Scientist: The target is 50S ribosomal protein L30 from Candidatus Woesearchaeota: MAKKQKAQDQQVVGEDSTLKELRQKITDNKVVLGTERVLKALREQAVERVLVARNCPDQIRNDLVHYAALVNIPIITLGLNNEELGVFCKKNFFVSVLATQ

The starting minibinder is: MSRIDFLEEFLRNLPISESDKRYFLEDVDRFRRSGDSSEEAFRFLIREIREYIYFFGDERLREEFERVVRRLRRMQ

In silico complex, binder last:
Amino acid sequence: MAKKQKAQDQQVVGEDSTLKELRQKITDNKVVLGTERVLKALREQAVERVLVARNCPDQIRNDLVHYAALVNIPIITLGLNNEELGVFCKKNFFVSVLATQ
Amino acid sequence: MSRIDFLEEFLRNLPISESDKRYFLEDVDRFRRSGDSSEEAFRFLIREIREYIYFFGDERLREEFERVVRRLRRMQ
């Protein structure tokens, strides 16, 4: 009996282009940081994408998936952890969740 | 006992998944290792925990966390 073993790569794909687009959005002041601000922006339907750090807490990620699905907004998991994403956003604090607009 | 030590103790006793607890405990460790005593960074860490408890916890846990925040303010 032959069972095919599928390796599923859950790494974030296309990270270079995603980060370039995020950098441009940061420059254009088209980014909201933090879970509460992202949820508000989702309710106002003013979100292009939600992006989360690779170590975003499961509870937060699951809730964001729920609310983003209600408005058909994709969620992208970045390869950066919350410390690295904070540095990327040029902040003196950690960033776990953000949205582009 | 420092503010960050007190916050760590609260996090270690928080009834949440081990993976989510590790997320916050790693943030505490990074805060300590950076030598960063930035009030902005500390307040943002508190804000992230509050937001987590809002999505995870019930009203009892939120009230408990707000008591923790009041105690932390007295440590300033």
């Amino acid at each position: 009996m032959a069972k095919k073993q599928k390796a599923q790569d859950q790494q974030v794909v296309g990270e270079d282009s995603t980060l370039k687009e995020l950098r441009q959005k940061i420059t254009d002041n088209k980014v909201v940081l933090g879970t509460e601000r992202v949820l508000k922006a989702l309710r106002e339907q003013a979100v292009e994408r939600v992006l989360v750090a690779r170590n975003c807490p499961d509870q937060i990620r699951n809730d964001l998936v729920h609310y983003a699905a209600l408005v058909n907004i994709p969620i992208i998991t970045l390869g950066l952890n919350n410390e690295e994403l904070g540095v990327f956003c040029k902040k003196n604090f950690f960033v776990s969740v953000l949205a582009t607009q | 006992m420092s503010r960050i030590d007190f916050l760590e103790e609260f996090l270690r006793n928080l009834p949440i998944s081990e993976s989510d607890k590790r997320y916050f405990l790693e943030d505490v460790d990074r805060f300590r290792r950076s030598g960063d005593s930035s009030e902005e960074a500390f307040r943002f860490l508190i804000r992230e925990i509050r937001e987590y408890i809002y999505f995870f916890g019930d009203e009892r846990l939120r009230e408990e966390f707000e008591r923790v925040v009041r105690r932390l303010r007295r440590m300033q």

Colleague: All structures and binding effects here are computed predictions, not measurements.

Scientist: Might the binder's Y23L variant be expected to bind more poorly?

Colleague: Yes, poorer binding is expected. Binder Tyr23 lies against target Asn55, Pro57 and Asn82, hydrogen-bonding to Asn82 and Ser96. Leucine cannot make those bonds, but with no reliable pose for the variant, the cause is uncertain. The parent sequence stays.

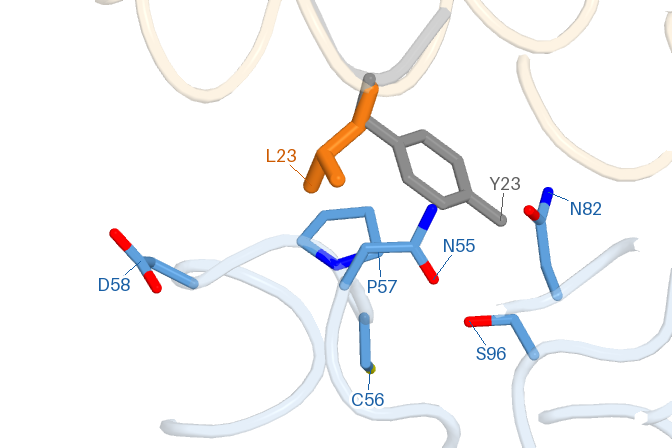
Y23L overlaid on the earlier pose, with the old side chain gray, the new one orange and target residues, including Pro57 and Asn82, blue. The close-ups each come from a single predicted structure, whose polar contacts are dashed; the text counts only contacts that most of the models share.

Scientist: Characterise the binding outcome of Y23I.

Colleague: Greatly improved predicted binding. Isoleucine keeps only the contact with target Pro57, while elsewhere binder Ala41 reaches target Phe93, and binder Phe44 reaches target Leu33 and Gly34. Since leucine fares worse, isoleucine's particular branching may let the binder settle differently. Y23I enters the parent sequence.

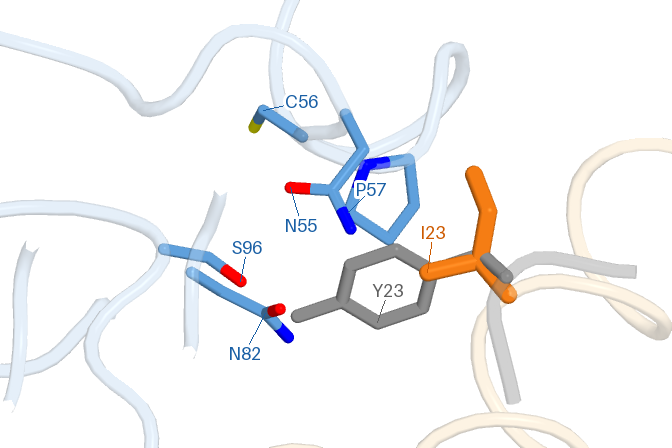
Y23I beside target Asn55, Pro57 and Asn82.

Scientist: With D20Y and E40L, would the binder hold on more firmly?

Colleague: No, far less firmly in the prediction, so both are dropped. Binder Asp20 hydrogen-bonds to the backbone of target Asp58 and Gln59, and binder Glu40 touches target Phe93. The variant cannot be placed reliably, perhaps for want of those bonds.

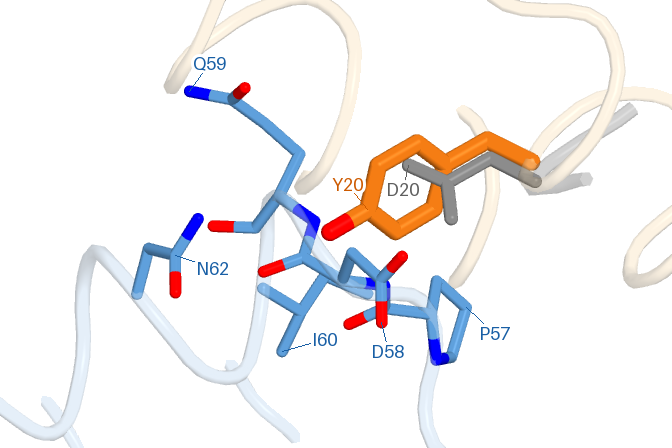
D20Y overlaid on the earlier pose, near target Asp58 and Gln59.

Scientist: Does binding survive I23Y and R47P intact?

Colleague: No, it is predicted to weaken, and the parent sequence stands. Tyrosine recovers its bonds to target Asn82 and Ser96. Binder Arg47 only grazes target Glu36, and proline finds no lasting partner. This fits the earlier preference for isoleucine, though proline's share is unknown.

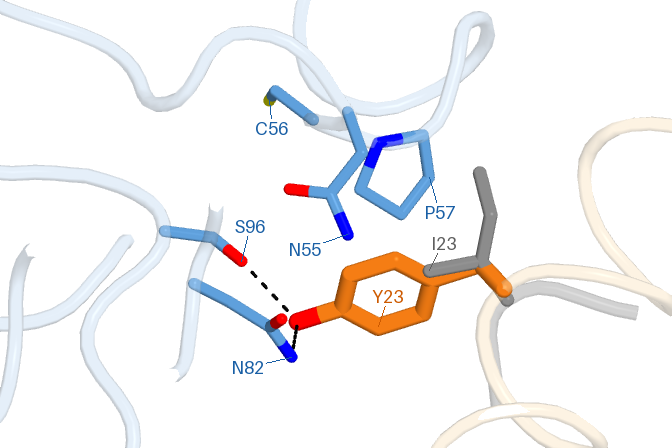
I23Y beside target Pro57, Asn82 and Ser96.

Scientist: Might F44G, R47P and F55Y together be expected to bind more poorly?

Colleague: No; the variant should bind far better. Binder Phe44 rests on target Leu33, Gly34 and Phe93, whereas glycine makes a backbone-to-backbone hydrogen bond with target Phe94. Binder Pro47 meets target Phe93, and binder Tyr55 and Glu48 gain bonds to target Asp63 and Asn82, respectively. Removing bulk may let the binder's third helix approach more closely, but no mutation earns the credit alone. All three join the parent sequence.

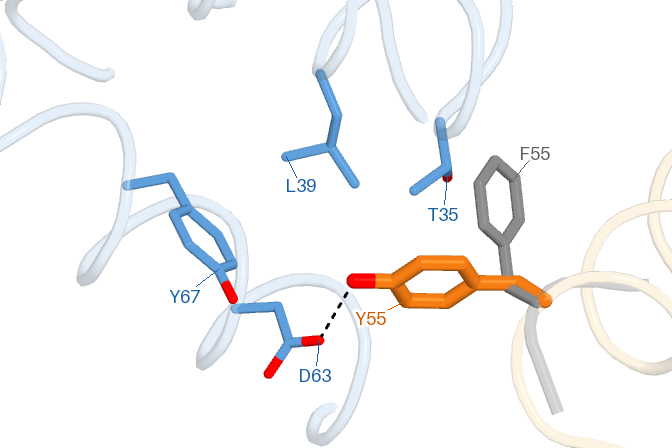
F55Y near target Thr35, Leu39 and Asp63, with the old binder overlaid on the new pose.

Scientist: Characterise the outcome of D27L, R30M and I49A.

Colleague: Severely impaired predicted binding, with no dependable pose, so none is kept. Binder Asp27 and Arg30, in the second helix, both hydrogen-bond to target Asn82, and the arginine forms a salt bridge with target Glu83. Nonpolar replacements cannot do either. Binder Ile49 has no stable target contact.

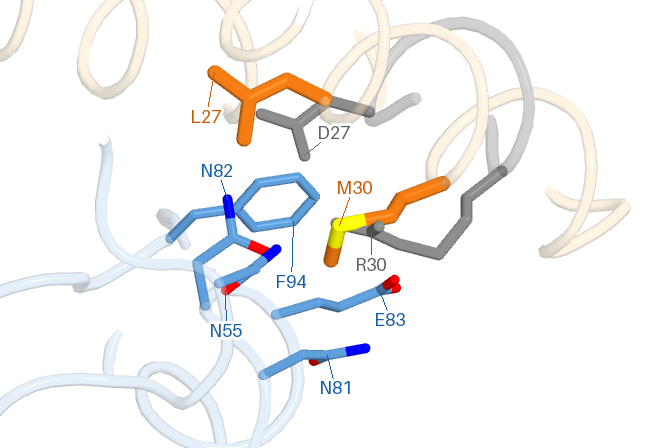
R30M and D27L overlaid on the earlier pose, near target Asn82 and Glu83.

Scientist: With R30M alone, would the binder hold on more firmly?

Colleague: No, far less firmly by prediction, and it is discarded. No convincing pose emerges. Methionine is long and flexible but uncharged, which suggests that arginine's polar contacts with target Asn82 and Glu83 are what matter.

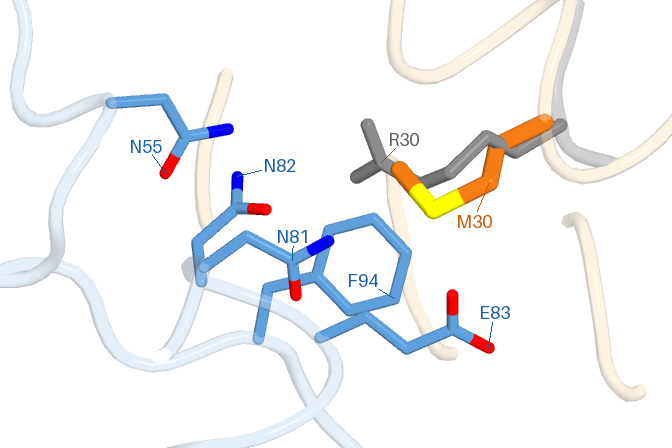
R30M beside target Asn82 and Glu83.

Scientist: Does binding survive I23M and E51R intact?

Colleague: No, predicted binding weakens sharply, and neither is kept. Binder Ile23 touches target Asn55 and Pro57, while binder Glu51 hydrogen-bonds to the backbone of target Thr35 and Glu36. Backbone amides at the start of a helix suit a carboxylate, so arginine may be mismatched, but there is no trustworthy pose to inspect.

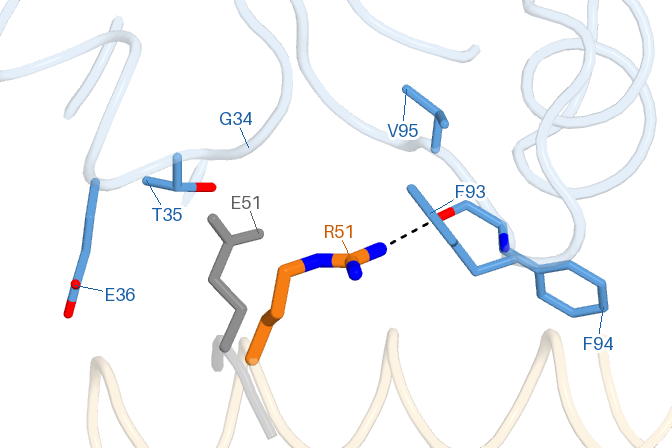
E51R beside target Gly34, Thr35 and Glu36.

Scientist: Might the D27Y, R30L and E40I variant bind more poorly?

Colleague: Yes, much poorer binding is expected, so the parent sequence stays. Binder Tyr27 finds new bonds to target Ser96 and the Asn55 backbone. However, leucine forfeits the salt bridge with target Glu83, isoleucine loses target Asn92, and binder Gly44 no longer bonds to target Phe94. The gains apparently cannot cover the losses.

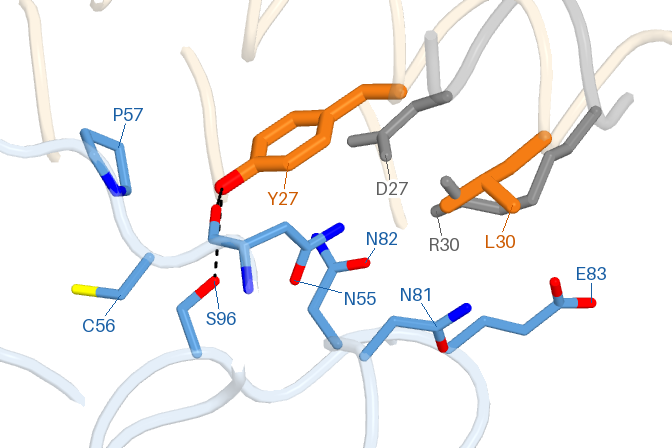
D27Y and R30L near target Asn55, Asn82, Glu83 and Ser96.

Scientist: Characterise the binding outcome of E48Y.

Colleague: Impaired predicted binding, so it is set aside. Like binder Glu48, tyrosine hydrogen-bonds to target Asn82 and Ser96, and it adds packing against both and target Phe94. The contacts do not explain the decline.

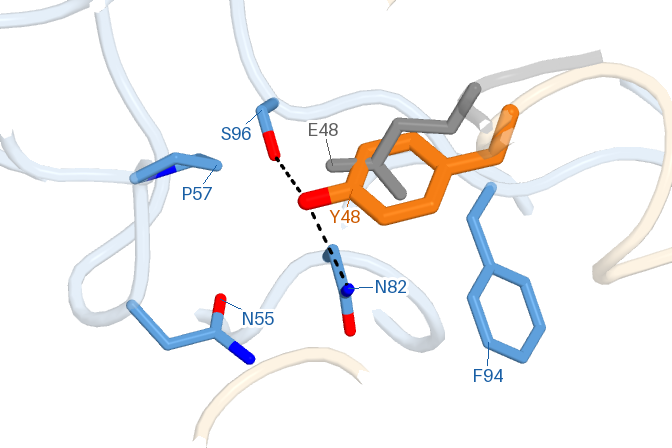
E48Y beside target Asn82, Phe94 and Ser96.

Scientist: Given P47Y and E51I, would the binder hold on more firmly?

Colleague: No, it should hold far less firmly, and both are dropped. Binder Pro47 sits against target Phe93, and isoleucine cannot reproduce binder Glu51's bonds to the target backbone. The variant's placement is uncertain, and either mutation could be responsible.

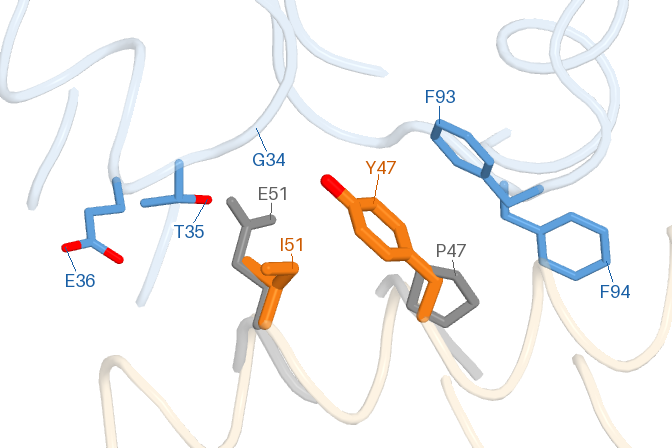
E51I and P47Y overlaid on the earlier pose, near target Thr35, Glu36 and Phe93.

Scientist: Does binding survive G44A, Y55R and F56H intact?

Colleague: No, modelled binding weakens greatly, and none carries forward. Binder Arg55 forms salt bridges with target Glu36 and Asp63, and binder His56 bonds to target Gln59 and Asp63. Yet alanine touches target Phe94 without glycine's backbone bond, and binder Pro47 loses target Phe93. Even a methyl group may hinder close approach, though this round does not isolate it.

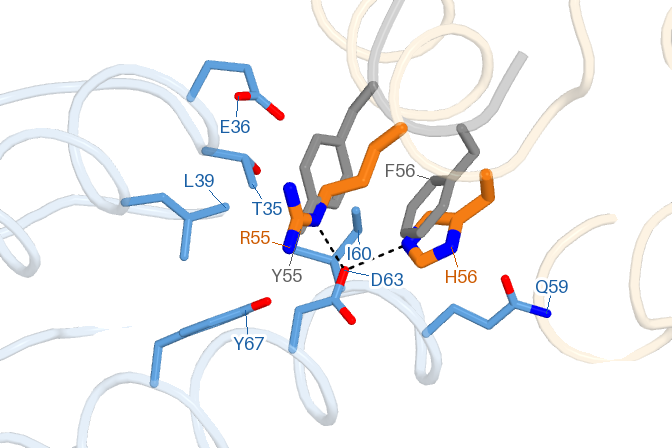
Y55R and F56H near target Glu36, Gln59 and Asp63.

Scientist: Might the E51D and F56V variant bind more poorly?

Colleague: No; it is expected to bind better, and both enter the parent sequence. The shorter binder Asp51 keeps the bond to target Thr35's backbone and trades the one to Glu36 for one to Thr35's side chain. Valine keeps phenylalanine's contact with target Gln59 but gives up Ile60. Their contributions cannot be separated.

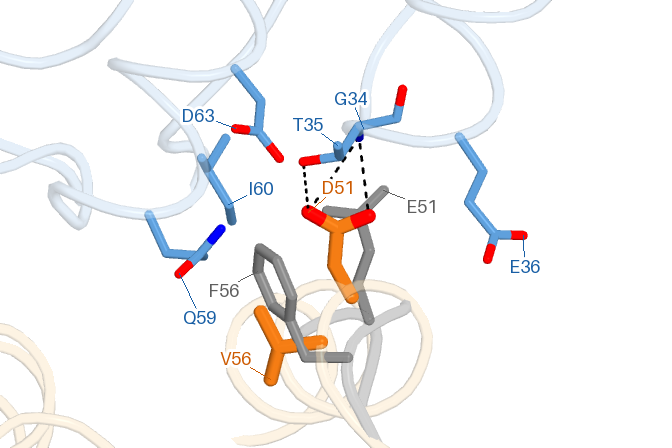
E51D and F56V near target Thr35, Gln59 and Ile60.

Scientist: Characterise the outcome of R30Y with P47V.

Colleague: Heavily impaired predicted binding, without a credible pose, so the parent sequence stays. Tyrosine cannot replace arginine's salt bridge to target Glu83, and valine may disturb the fit that proline has against target Phe93.

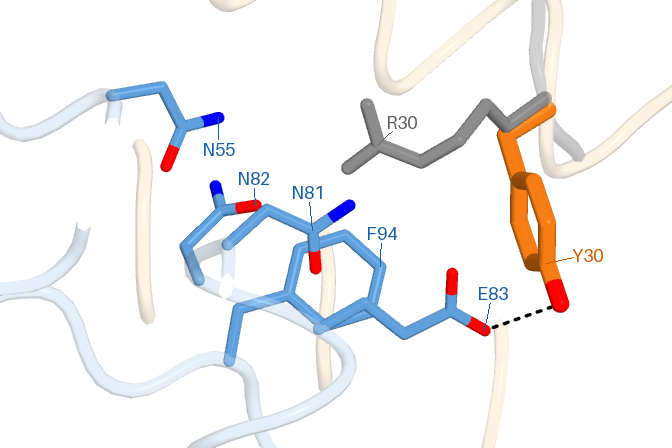
R30Y beside target Asn82 and Glu83.

Scientist: With S19N, R30K and Y55F, would the binder hold on more firmly?

Colleague: No, far less firmly in the prediction, and none is kept. Lysine preserves the salt bridge and phenylalanine the packing, but each mutation removes a hydrogen bond: binder Ser19's to target Asp58, Arg30's to target Asn82, and Tyr55's to target Asp63. Conservative changes can apparently be costly together.

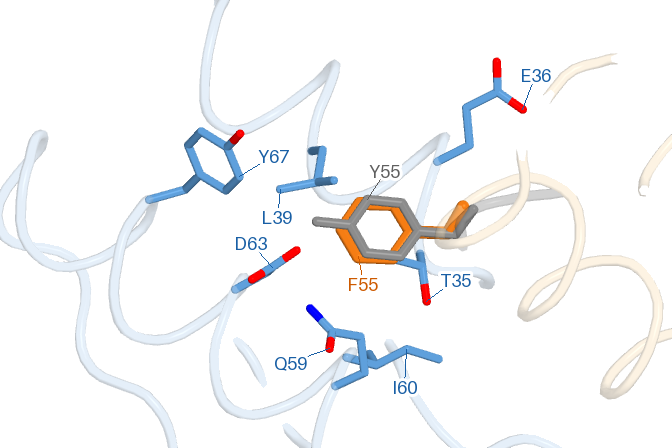
Y55F beside target Leu39, Ile60 and Asp63.

Scientist: Does binding survive G44R and D51W intact?

Colleague: No, it is predicted to weaken greatly, so both are discarded. Arginine leans on target Asn92 and Phe94, and tryptophan on target Thr35 and Glu36, but the hydrogen bonds to Phe94 and Thr35 disappear. Bulk seems a poor substitute for them.

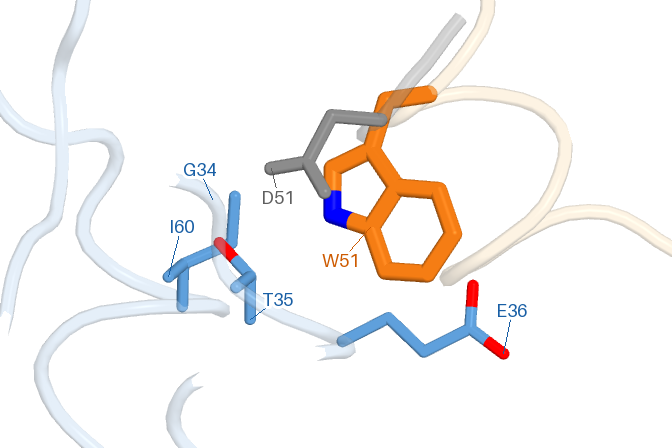
D51W beside target Gly34, Thr35 and Glu36.

Scientist: Might D27L alone be expected to bind more poorly?

Colleague: Yes, far poorer binding is expected, with no reliable pose, and it is dropped. Binder Asp27 touches target Phe94 and bonds to target Asn82. Leucine is similar in shape, so the missing carboxylate probably matters.

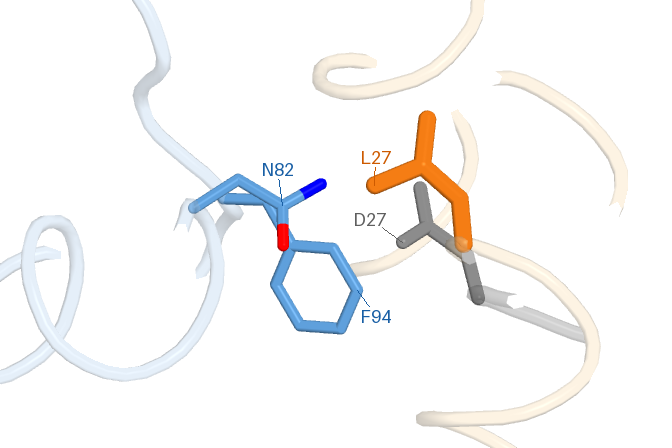
D27L overlaid on the earlier pose, near target Asn82 and Phe94.

Scientist: Characterise the outcome of E40D with Y55F.

Colleague: Strongly impaired predicted binding, so neither is kept. The shorter binder Asp40 scarcely reaches target Asn92, and phenylalanine again retains the packing but loses the bond to target Asp63. Both rounds with Y55F point to the tyrosine hydroxyl, though neither isolates it.

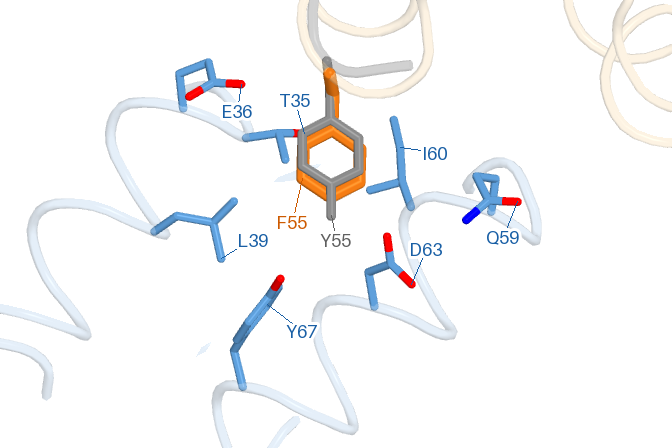
Y55F near target Thr35, Leu39 and Asp63.

Scientist: With D27M, R30Y and G44H, would the binder hold on more firmly?

Colleague: No, far less firmly as modelled, and the parent sequence stands. Binder His44 keeps the backbone bond to target Phe94, so that bond does not require glycine. However, binder positions 27, 30 and 48 all lose their bonds to target Asn82, and tyrosine offers target Glu83 a hydrogen bond in place of a salt bridge.

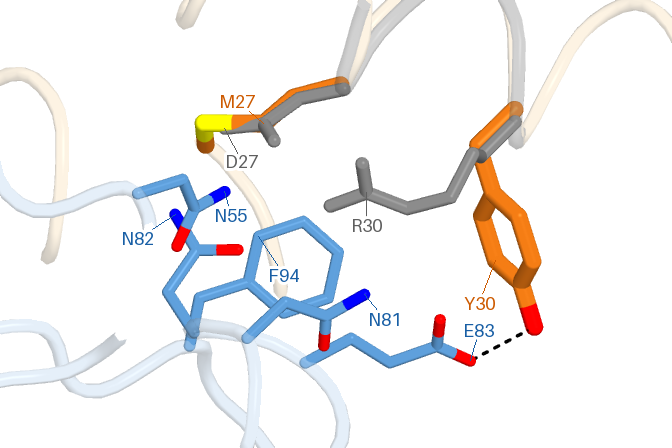
R30Y and D27M near target Asn82, Glu83 and Phe94.

Scientist: Which design comes out best overall?

Colleague: The one carrying Y23I, F44G, R47P, E51D, F55Y and F56V, which is predicted to bind far better than the start, with a confidently modelled interface: MSRIDFLEEFLRNLPISESDKRIFLEDVDRFRRSGDSSEEAFRGLIPEIRDYIYYVGDERLREEFERVVRRLRRMQ

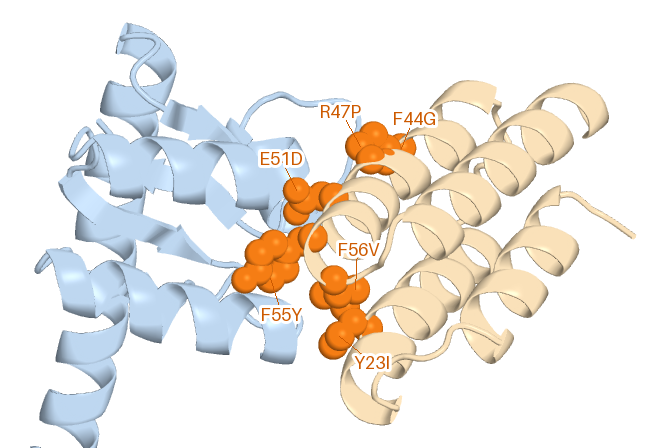
The final complex, with the target pale blue, the binder pale orange and side chains that differ from the start as orange spheres.

Scientist: What does this target want from a binder?

Colleague: On the binder's second helix, the predictions favor Ile23 against target Asn55 and Pro57, Asp27 bonding to target Asn82, and Arg30 engaging target Asn82 and Glu83. On the third, they favor glutamate over tyrosine at 48, facing target Asn82 and Ser96. Single mutations support each of these.

Less certainly, combined mutations favor binder Asp20 and Asp51 bonding to the target backbone, tiny Gly44 and compact Pro47 beside target Phe94 and Phe93, Tyr55 offering its hydroxyl to target Asp63, and Val56 against target Gln59.

The predictions argue against nonpolar residues at binder positions 27 and 30, added bulk at 44 or 51, and giving up the hydrogen bonds at those positions for extra packing.